# Side-chain substitutions in a minibinder against a Rothia tetratricopeptide repeat protein

The target was a tetratricopeptide repeat protein from Rothia.

Target sequence: MAEPNKPLEQMSAQERYNLGMSYFEEDRFDKAIKTWSTIRREEVDSKTYAWAQYNLGLAYDESGEIEQAITAWSRVHHNDDPKAYAWAQLNIGAAYYAQEDWEQAIAAWSNITRDDDPEAYARAQYNLGNTYKDQGNPKQAIKTWSNITRDDDPEAYARAQ

Starting binder sequence: MSEEDKRKLAEIEAFFEENPDATAADAEAYLHKHLGPLDYEGQRVLRRIVRKQTGEKFIAFFV

The two are predicted to dock like this:
């Protein structure tokens, strides 16, 4: 995408959201970060804010800035949008897991309920089970995997079997 | 990123070339069934490949 034809401060928050998506889709993560960082909670509805912060976290993660990714994903609150919250928590857990912070990974994935999003829930339960197995607790792992149903996520269900 | 993960990701790209209508779920199943898990950096690259190929915004993090 070409550069925008007006400065960010003259764009609406929705225009800045869309511009950030264009930058992100072109792998211009530093510009996506700069753009999405300008969006304040009060400028947009809660769903748009949640997905802006989720995407901002993805852009930070793509740039290798994992702590800033976790911070952005943590700005997504359950009441903003339960689905965005669930996927933000899923990514937070994965980031902590990669850092071998098992307690924080477990905490993040445990925040996700089936009602928030069945697919994210199933993936979180699968990851929790694997984490319990790696900690030498195979009974808890099996119990955790047993929470997953085929309707939640067929792939997660298949992996858990 | 490990050489093993680079090989797995190349095979995922080849999978999409052979199956241009494949979904994110199809790619995840192929990875699990035939290639095995990716480390975090590999999963980040997979997320990018799948997004480019399918438009899917919700990418799995299986650990």
């Amino acid at each position: 995408m070409a550069e925008p034809n007006k400065p960010l401060e003259q764009m609406s928050a929705q225009e800045r959201y869309n511009l950030g998506m264009s930058y992100f889709e072109e792998d211009r993560f530093d510009k996506a970060i700069k753009t999405w960082s300008t969006i304040r909670r009060e400028e947009v509805d809660s769903k748009t804010y949640a997905w802006a912060q989720y995407n901002l976290g993805l852009a930070y993660d793509e740039s290798g800035e994992i702590e800033q990714a976790i911070t952005a994903w943590s700005r997504v609150h359950h009441n903003d949008d339960p689905k965005a919250y669930a996927w933000a928590q899923l990514n937070i857990g994965a980031a902590y897991y990669a850092q071998e912070d098992w307690e924080q990974a477990i905490a993040a994935w445990s925040n996700i309920t089936r009602d928030d999003d069945p697919e994210a829930y199933a993936r979180a339960q699968y990851n929790l089970g694997n984490t319990y197995k790696d900690q030498g607790n195979p009974k808890q792992a099996i119990k955790t995997w047993s929470n997953i149903t085929r309707d939640d996520d067929p792939e997660a269900y298949a992996r858990a079997q | 990123m490990s050489e093993e993960d680079k090989r797995k990701l190349a095979e995922i790209e080849a999978f999409f070339e052979e199956n241009p209508d494949a979904t994110a779920a199809d790619a995840e199943a192929y990875l699990h069934k035939h290639l095995g898990p990716l480390d975090y950096e590999g999963q980040r690259v997979l997320r990018r490949i799948v997004r480019k190929q399918t438009g899917e915004k919700f990418i799995a993090f299986f650990v």

Every structure and effect reported here was computed rather than measured.

## K to A at position 52

Carrying K to A at position 52, the binder was predicted to attach to the target less firmly. This lysine, in the binder's third helix, had formed a salt bridge with target D27 and a hydrogen bond to the backbone of E25. Alanine, short and uncharged, made neither, which probably explained the decline. The starting binder remained the parent sequence.

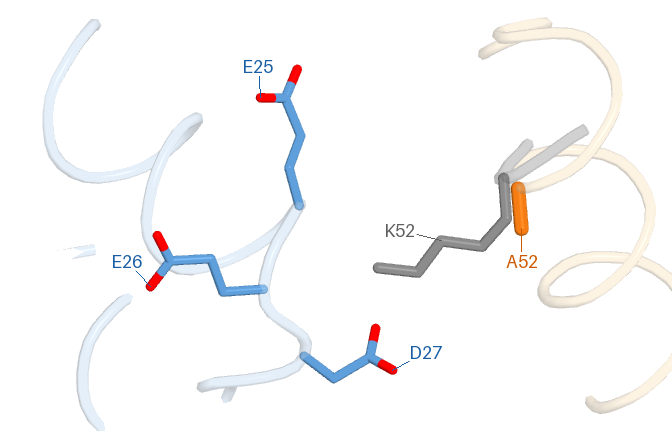
K to A at binder position 52 near target E25, E26 and D27, with the old side chain in gray, the new one in orange and target residues in blue. In every panel, a dashed line is a polar contact in that particular model; the discussion ignores those that don't recur across predictions.

## Y to S at position 40 and R to K at position 47

With Y to S at position 40 and R to K at position 47, both in the third helix, the modelled interaction suffered. The tyrosine had hydrogen-bonded to target D61 and packed against D61, I66, A94, A95 and A98, whereas serine made no lasting contact. The lysine kept the arginine's salt bridge to target D61 but lost its bridge to E62 and its packing on L58. Binder R44 also lost its salt bridge. Either substitution could have been responsible, and neither was kept.

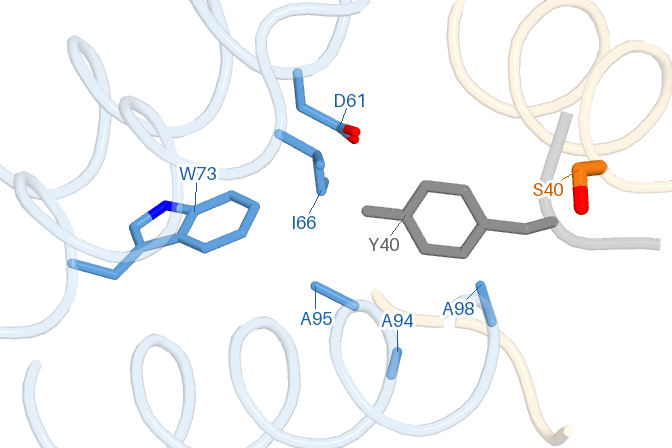
Y to S at binder position 40, with target D61, I66, A94, A95 and A98.

## Y to K at position 40

When Y to K at position 40 was applied alone, predicted binding went down, and the candidate was discarded. Lysine might in principle have paired with target D61, but it made no persistent contact. A flexible, charged chain seemed a poor replacement for a ring lying on a largely nonpolar patch.

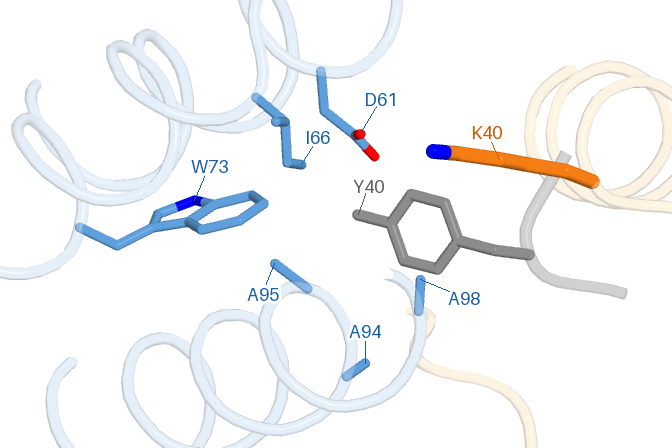
Y to K at binder position 40, with target D61, I66, A94, A95 and A98.

## F to W at position 62

With F to W at position 62, the parent sequence was outperformed in predicted binding, and the substitution was carried forward. In the binder's C-terminal loop, both rings packed against target R123, Y126, E155, A156 and R159. Since the partners were unchanged, the larger indole may simply have covered them more fully, its flat face suiting the tyrosine and arginines.

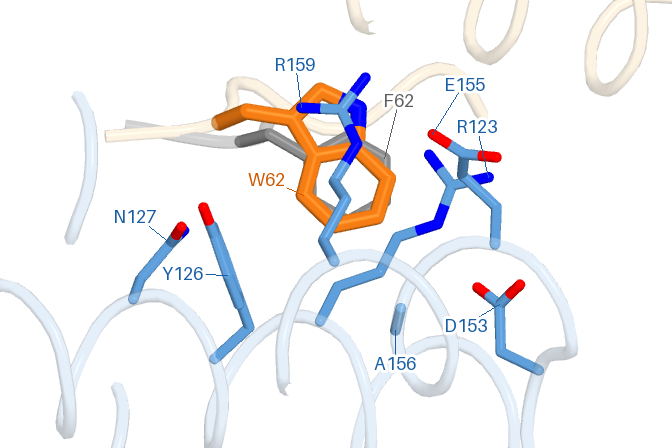
F to W at binder position 62, with target R123, Y126, E155, A156 and R159.

## E to A at position 18

In the variant with E to A at position 18, computed recognition of the target was better, and this candidate became the parent sequence. Neither residue, in the binder's first helix, made steady contact with the target, so the contacts offered no explanation. Alanine's preference for helices, or one less negative charge near an acidic target, may have helped.

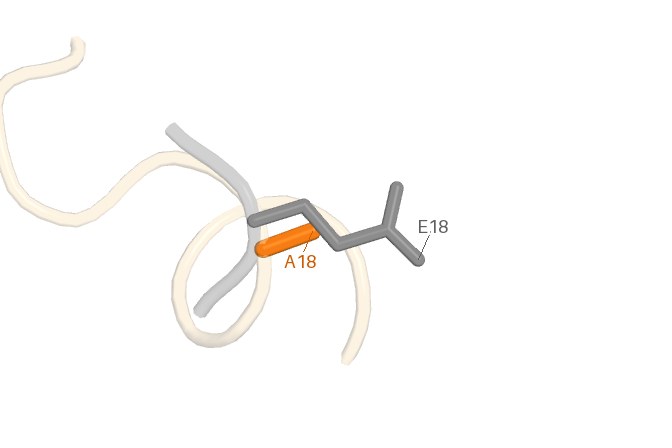
E to A at binder position 18, with no target residue close enough to be drawn.

## K to R at position 57

Given K to R at position 57, the binder was expected to attach about as firmly as before. The lysine, in the terminal loop, had only grazed target M21 and Y54, while the arginine packed on F24 and hydrogen-bonded to N55. These new contacts brought no clear advantage, and the parent sequence was retained.

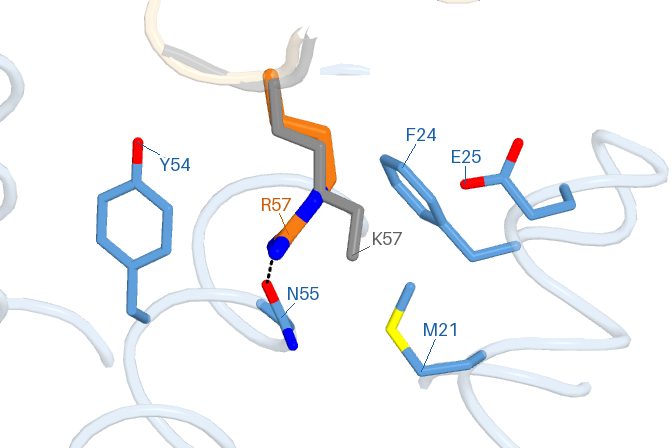
K to R at binder position 57, with target M21, F24, Y54 and N55.

## A to T at position 29 and Y to F at position 40

Combining A to T at position 29 with Y to F at position 40 weakened the predicted interaction, and the pair was dropped. In the second helix, threonine gained a hydrogen bond to target E155, which alanine had only brushed. Phenylalanine, lacking the hydroxyl, lost the hydrogen bond to target D61 and packed only on Y97 and A98. Binder E28 and R44 also lost hydrogen bonds, to target R159 and D61 respectively. The hydroxyl may have held the ring in place, although a cost from threonine could not be excluded.

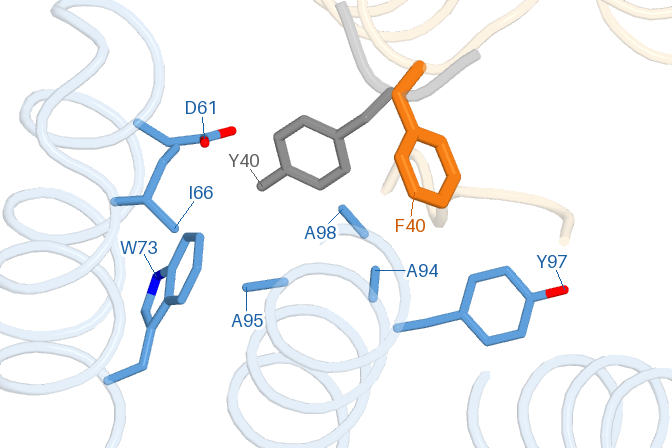
Y to F at binder position 40, with target D61, I66, A94, Y97 and A98.

## Y to F at position 40, F to M at position 58 and F to L at position 61

With Y to F at position 40, F to M at position 58 and F to L at position 61, modelled binding fell, and the parent sequence stood. Both loop replacements preserved their contacts: methionine packed on target W51, Y54, K83 and W87, and leucine packed on A94 while its backbone hydrogen-bonded to N127. Binder F40 again lost target D61, and the same hydrogen bonds from binder E28 and R44 disappeared. This recurrence pointed to position 40 without isolating it.

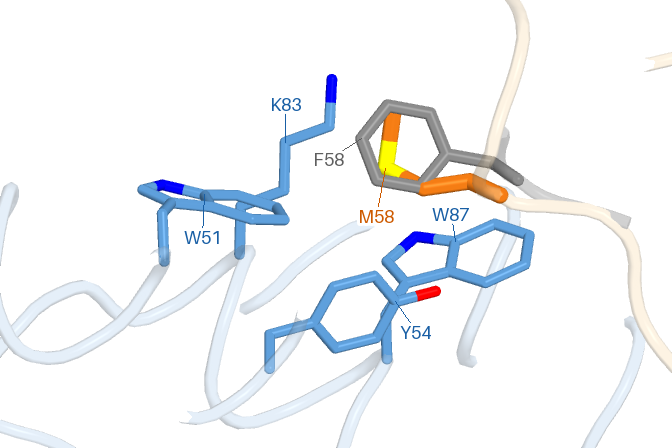
F to M at binder position 58, with target W51, Y54, K83 and W87.

## H to S at position 32, W to F at position 62 and V to A at position 63

Against a candidate with H to S at position 32, W to F at position 62 and V to A at position 63, the parent sequence was predicted to be much the better binder and was kept. Each side chain became smaller. Serine, in the second helix, only skimmed target R159, on which histidine had packed. Phenylalanine lost target E155 and A156, and the terminal alanine lost W109 while keeping its backbone hydrogen bonds to N127 and N130. Tryptophan had already been favored over phenylalanine in isolation, so that reversal probably contributed.

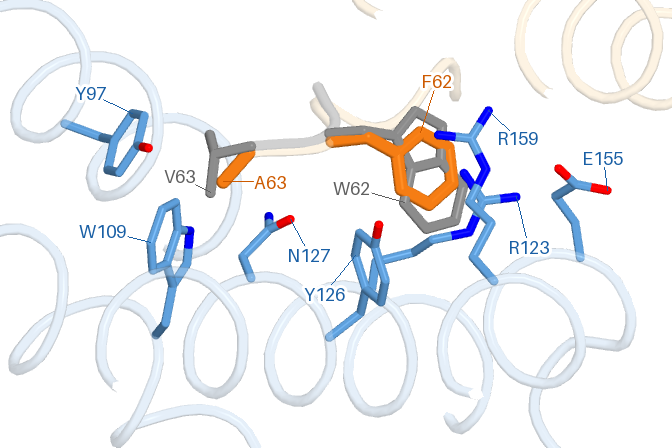
W to F at binder position 62 and V to A at position 63, with target Y97, W109, R123, Y126, N127, E155 and R159.

## R to Y at position 44

With R to Y at position 44, predicted recognition was far poorer, and the substitution was rejected. This third-helix arginine had formed a salt bridge with target D61, hydrogen-bonded to its backbone and packed on E62. Tyrosine still hydrogen-bonded to and packed on D61, but offered no charge. Binder Y40, one turn away, lost its contacts with target D61 and A94, suggesting that the new ring also displaced its neighbor.

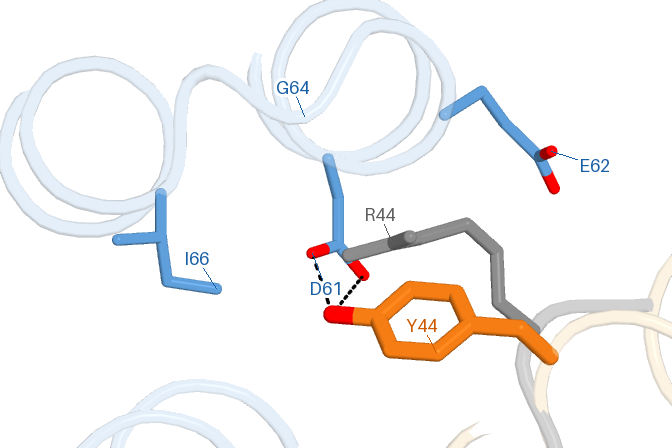
R to Y at binder position 44, with target D61, E62, G64 and I66.

## R to Q at position 48

Bearing R to Q at position 48, the binder was predicted to hold the target much less firmly, and the candidate was set aside. A salt bridge to target E62 gave way to a hydrogen bond to D27. Although binder R51 picked up target E62, binder R44 lost its salt bridge, R47 its packing on target L58, and K52 its hydrogen bond to target E25. This one charge thus appeared to help align the third helix along the acidic surface.

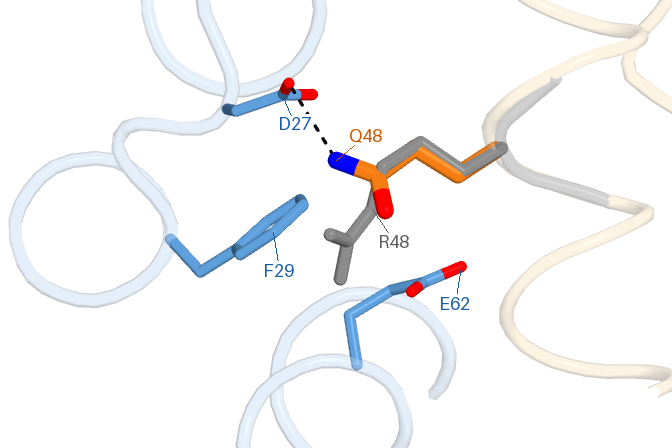
R to Q at binder position 48, with target D27, F29 and E62.

## A to S at position 29 and F to N at position 58

The modelled interaction benefited from A to S at position 29 together with F to N at position 58, and both entered the parent sequence. Serine, like alanine, made only glancing contact with target E155. Asparagine gave up the ring's packing on target W51 and K83, stayed against W87 and hydrogen-bonded to Y54. A directed polar bond may have compensated for the lost bulk, but the gain could not be assigned to either substitution.

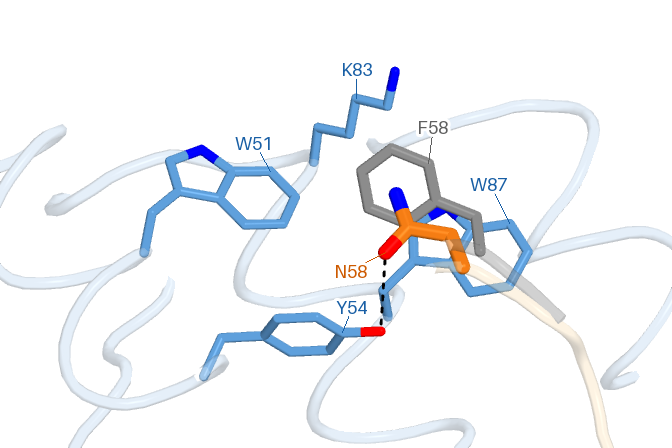
F to N at binder position 58, with target W51, Y54, K83 and W87.

## R to L at position 44 and F to Y at position 61

When R to L at position 44 was paired with F to Y at position 61, computed binding declined, and neither was adopted. Leucine packed on target D61 but could supply neither the salt bridge nor the hydrogen bond to its backbone. Tyrosine kept the contacts with target A94 and N127 and added a hydrogen bond to D61. As with tyrosine at position 44, a neutral partner for this aspartate seemed not to replace a charged one, though the two effects were not separated.

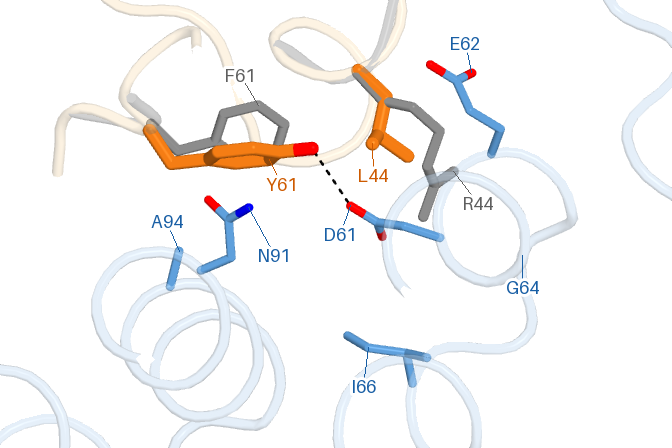
F to Y at binder position 61 and R to L at position 44, with target D61, E62, N91 and A94.

## Q to F at position 43, K to R at position 57 and I to V at position 59

With Q to F at position 43, K to R at position 57 and I to V at position 59, the parent sequence was surpassed in predicted binding, and all three were carried forward. Position 43, in the third helix, had no stable target contact before or after. In the loop, valine lightly touched target W87 and N91, where isoleucine had grazed W87. Lysine had by then packed on target L58, and arginine added packing on M21 and F24 and a hydrogen bond to N55. Because arginine alone had been neutral earlier, the gain may have depended on its companions or on the altered parent sequence.

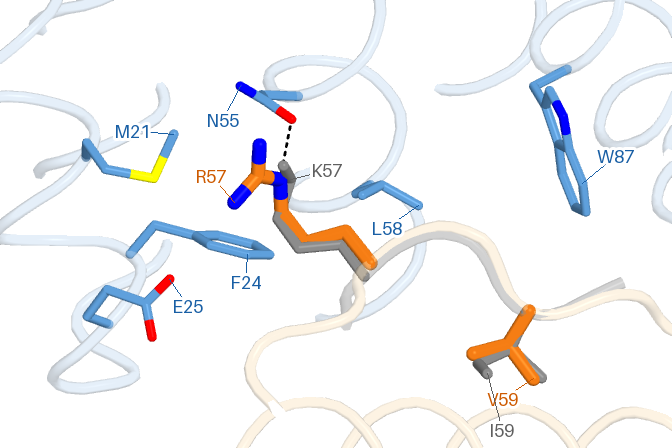
K to R at binder position 57 and I to V at position 59, with target M21, F24, N55, L58 and W87.

## R to I at position 51

In the candidate with R to I at position 51, modelled recognition was essentially intact, and the parent sequence stayed unchanged. Isoleucine preserved this third-helix position's packing on target F24 but lost the salt bridge to D27. That bridge seemed dispensable, perhaps because binder K52 also paired with target D27.

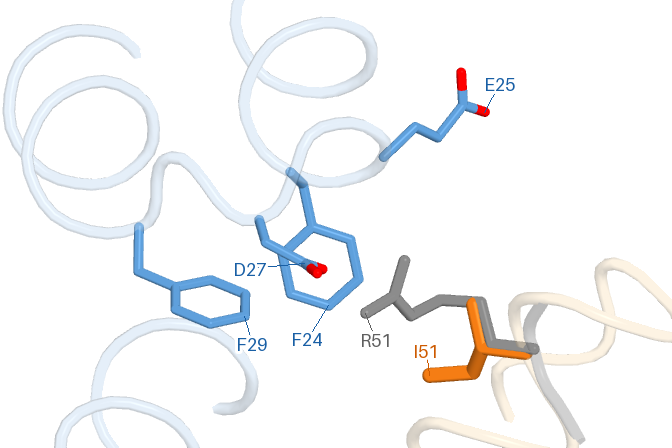
R to I at binder position 51, with target F24, E25, D27 and F29.

## R to I at position 44, R to L at position 47 and W to L at position 62

Carrying R to I at position 44, R to L at position 47 and W to L at position 62, the binder was predicted to attach far less firmly, and the candidate was abandoned. It also sat differently on the target: I44 lay on target A156 and Y157, L47 on target I148, and L62 just reached target S146. Removing the arginines' salt bridges to target D61 and E62 along with the indole packing probably left too little to specify the original placement.

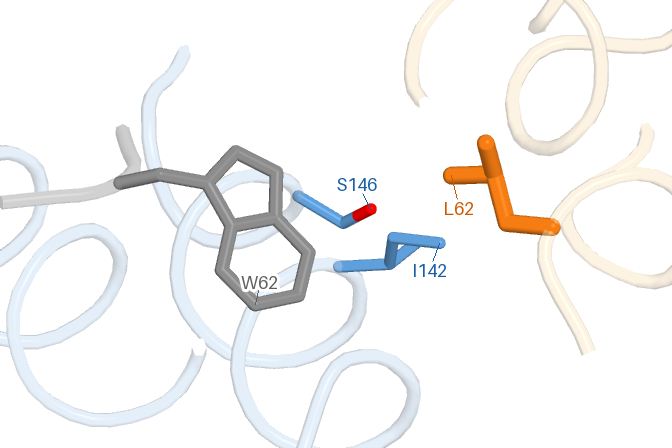
W to L at binder position 62, with the old binder laid onto the new pose, near target I142 and S146.

## V to A at position 59, F to L at position 61 and V to T at position 63

The predicted interaction suffered under V to A at position 59, F to L at position 61 and V to T at position 63, so none was kept. Alanine and leucine retained their predecessors' contacts. Threonine still packed on target Y97, W109 and N127 and hydrogen-bonded to N127 and N130, while binder R57 lost its hydrogen bond to target N55. These small differences did not clearly explain the result, although reduced nonpolar bulk in the loop may have mattered.

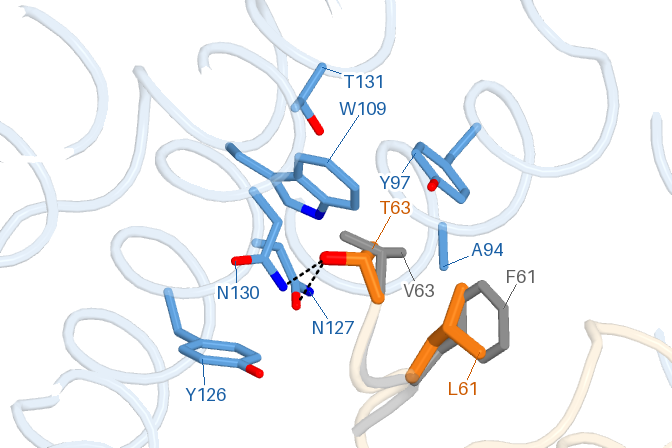
V to T at binder position 63 and F to L at position 61, with target A94, Y97, W109, N127 and N130.

## What the predictions favored

The best design was the candidate that introduced F43, R57 and V59, which had inherited A18, S29, N58 and W62. Its modelled interface was confident, and its predicted binding was far better than that of the starting binder.

Final binder sequence: MSEEDKRKLAEIEAFFEANPDATAADAESYLHKHLGPLDYEGFRVLRRIVRKQTGERNVAFWV

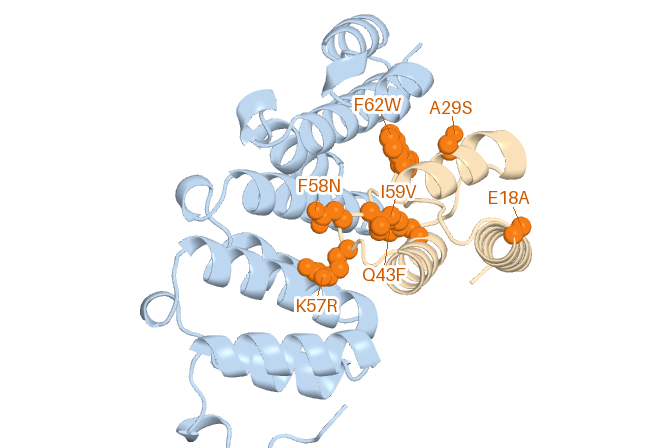
The final complex, with the target in pale blue, the binder in pale orange and side chains differing from the start as orange spheres.

Along the third helix, the predictions favored positive charge facing the target's acidic residues: binder R44, R47 and R48 against target D61 and E62, and binder K52 against target D27. The evidence was most direct at positions 44, 48 and 52, whereas position 51 accepted a nonpolar residue on target F24. Position 40 favored tyrosine, with a ring for the patch around target I66 and A94 and a hydroxyl for D61.

In the terminal loop, the predictions favored tryptophan at position 62, against target R123, Y126 and R159. Binder F61 and V63 supplied nonpolar packing and backbone hydrogen bonds to target N127, while R57 and N58 reached target N55 and Y54, although none of these four was shown to help on its own. The changes to avoid were neutralizing binder positions 44, 48 or 52, replacing Y40, and shrinking several packing side chains at once.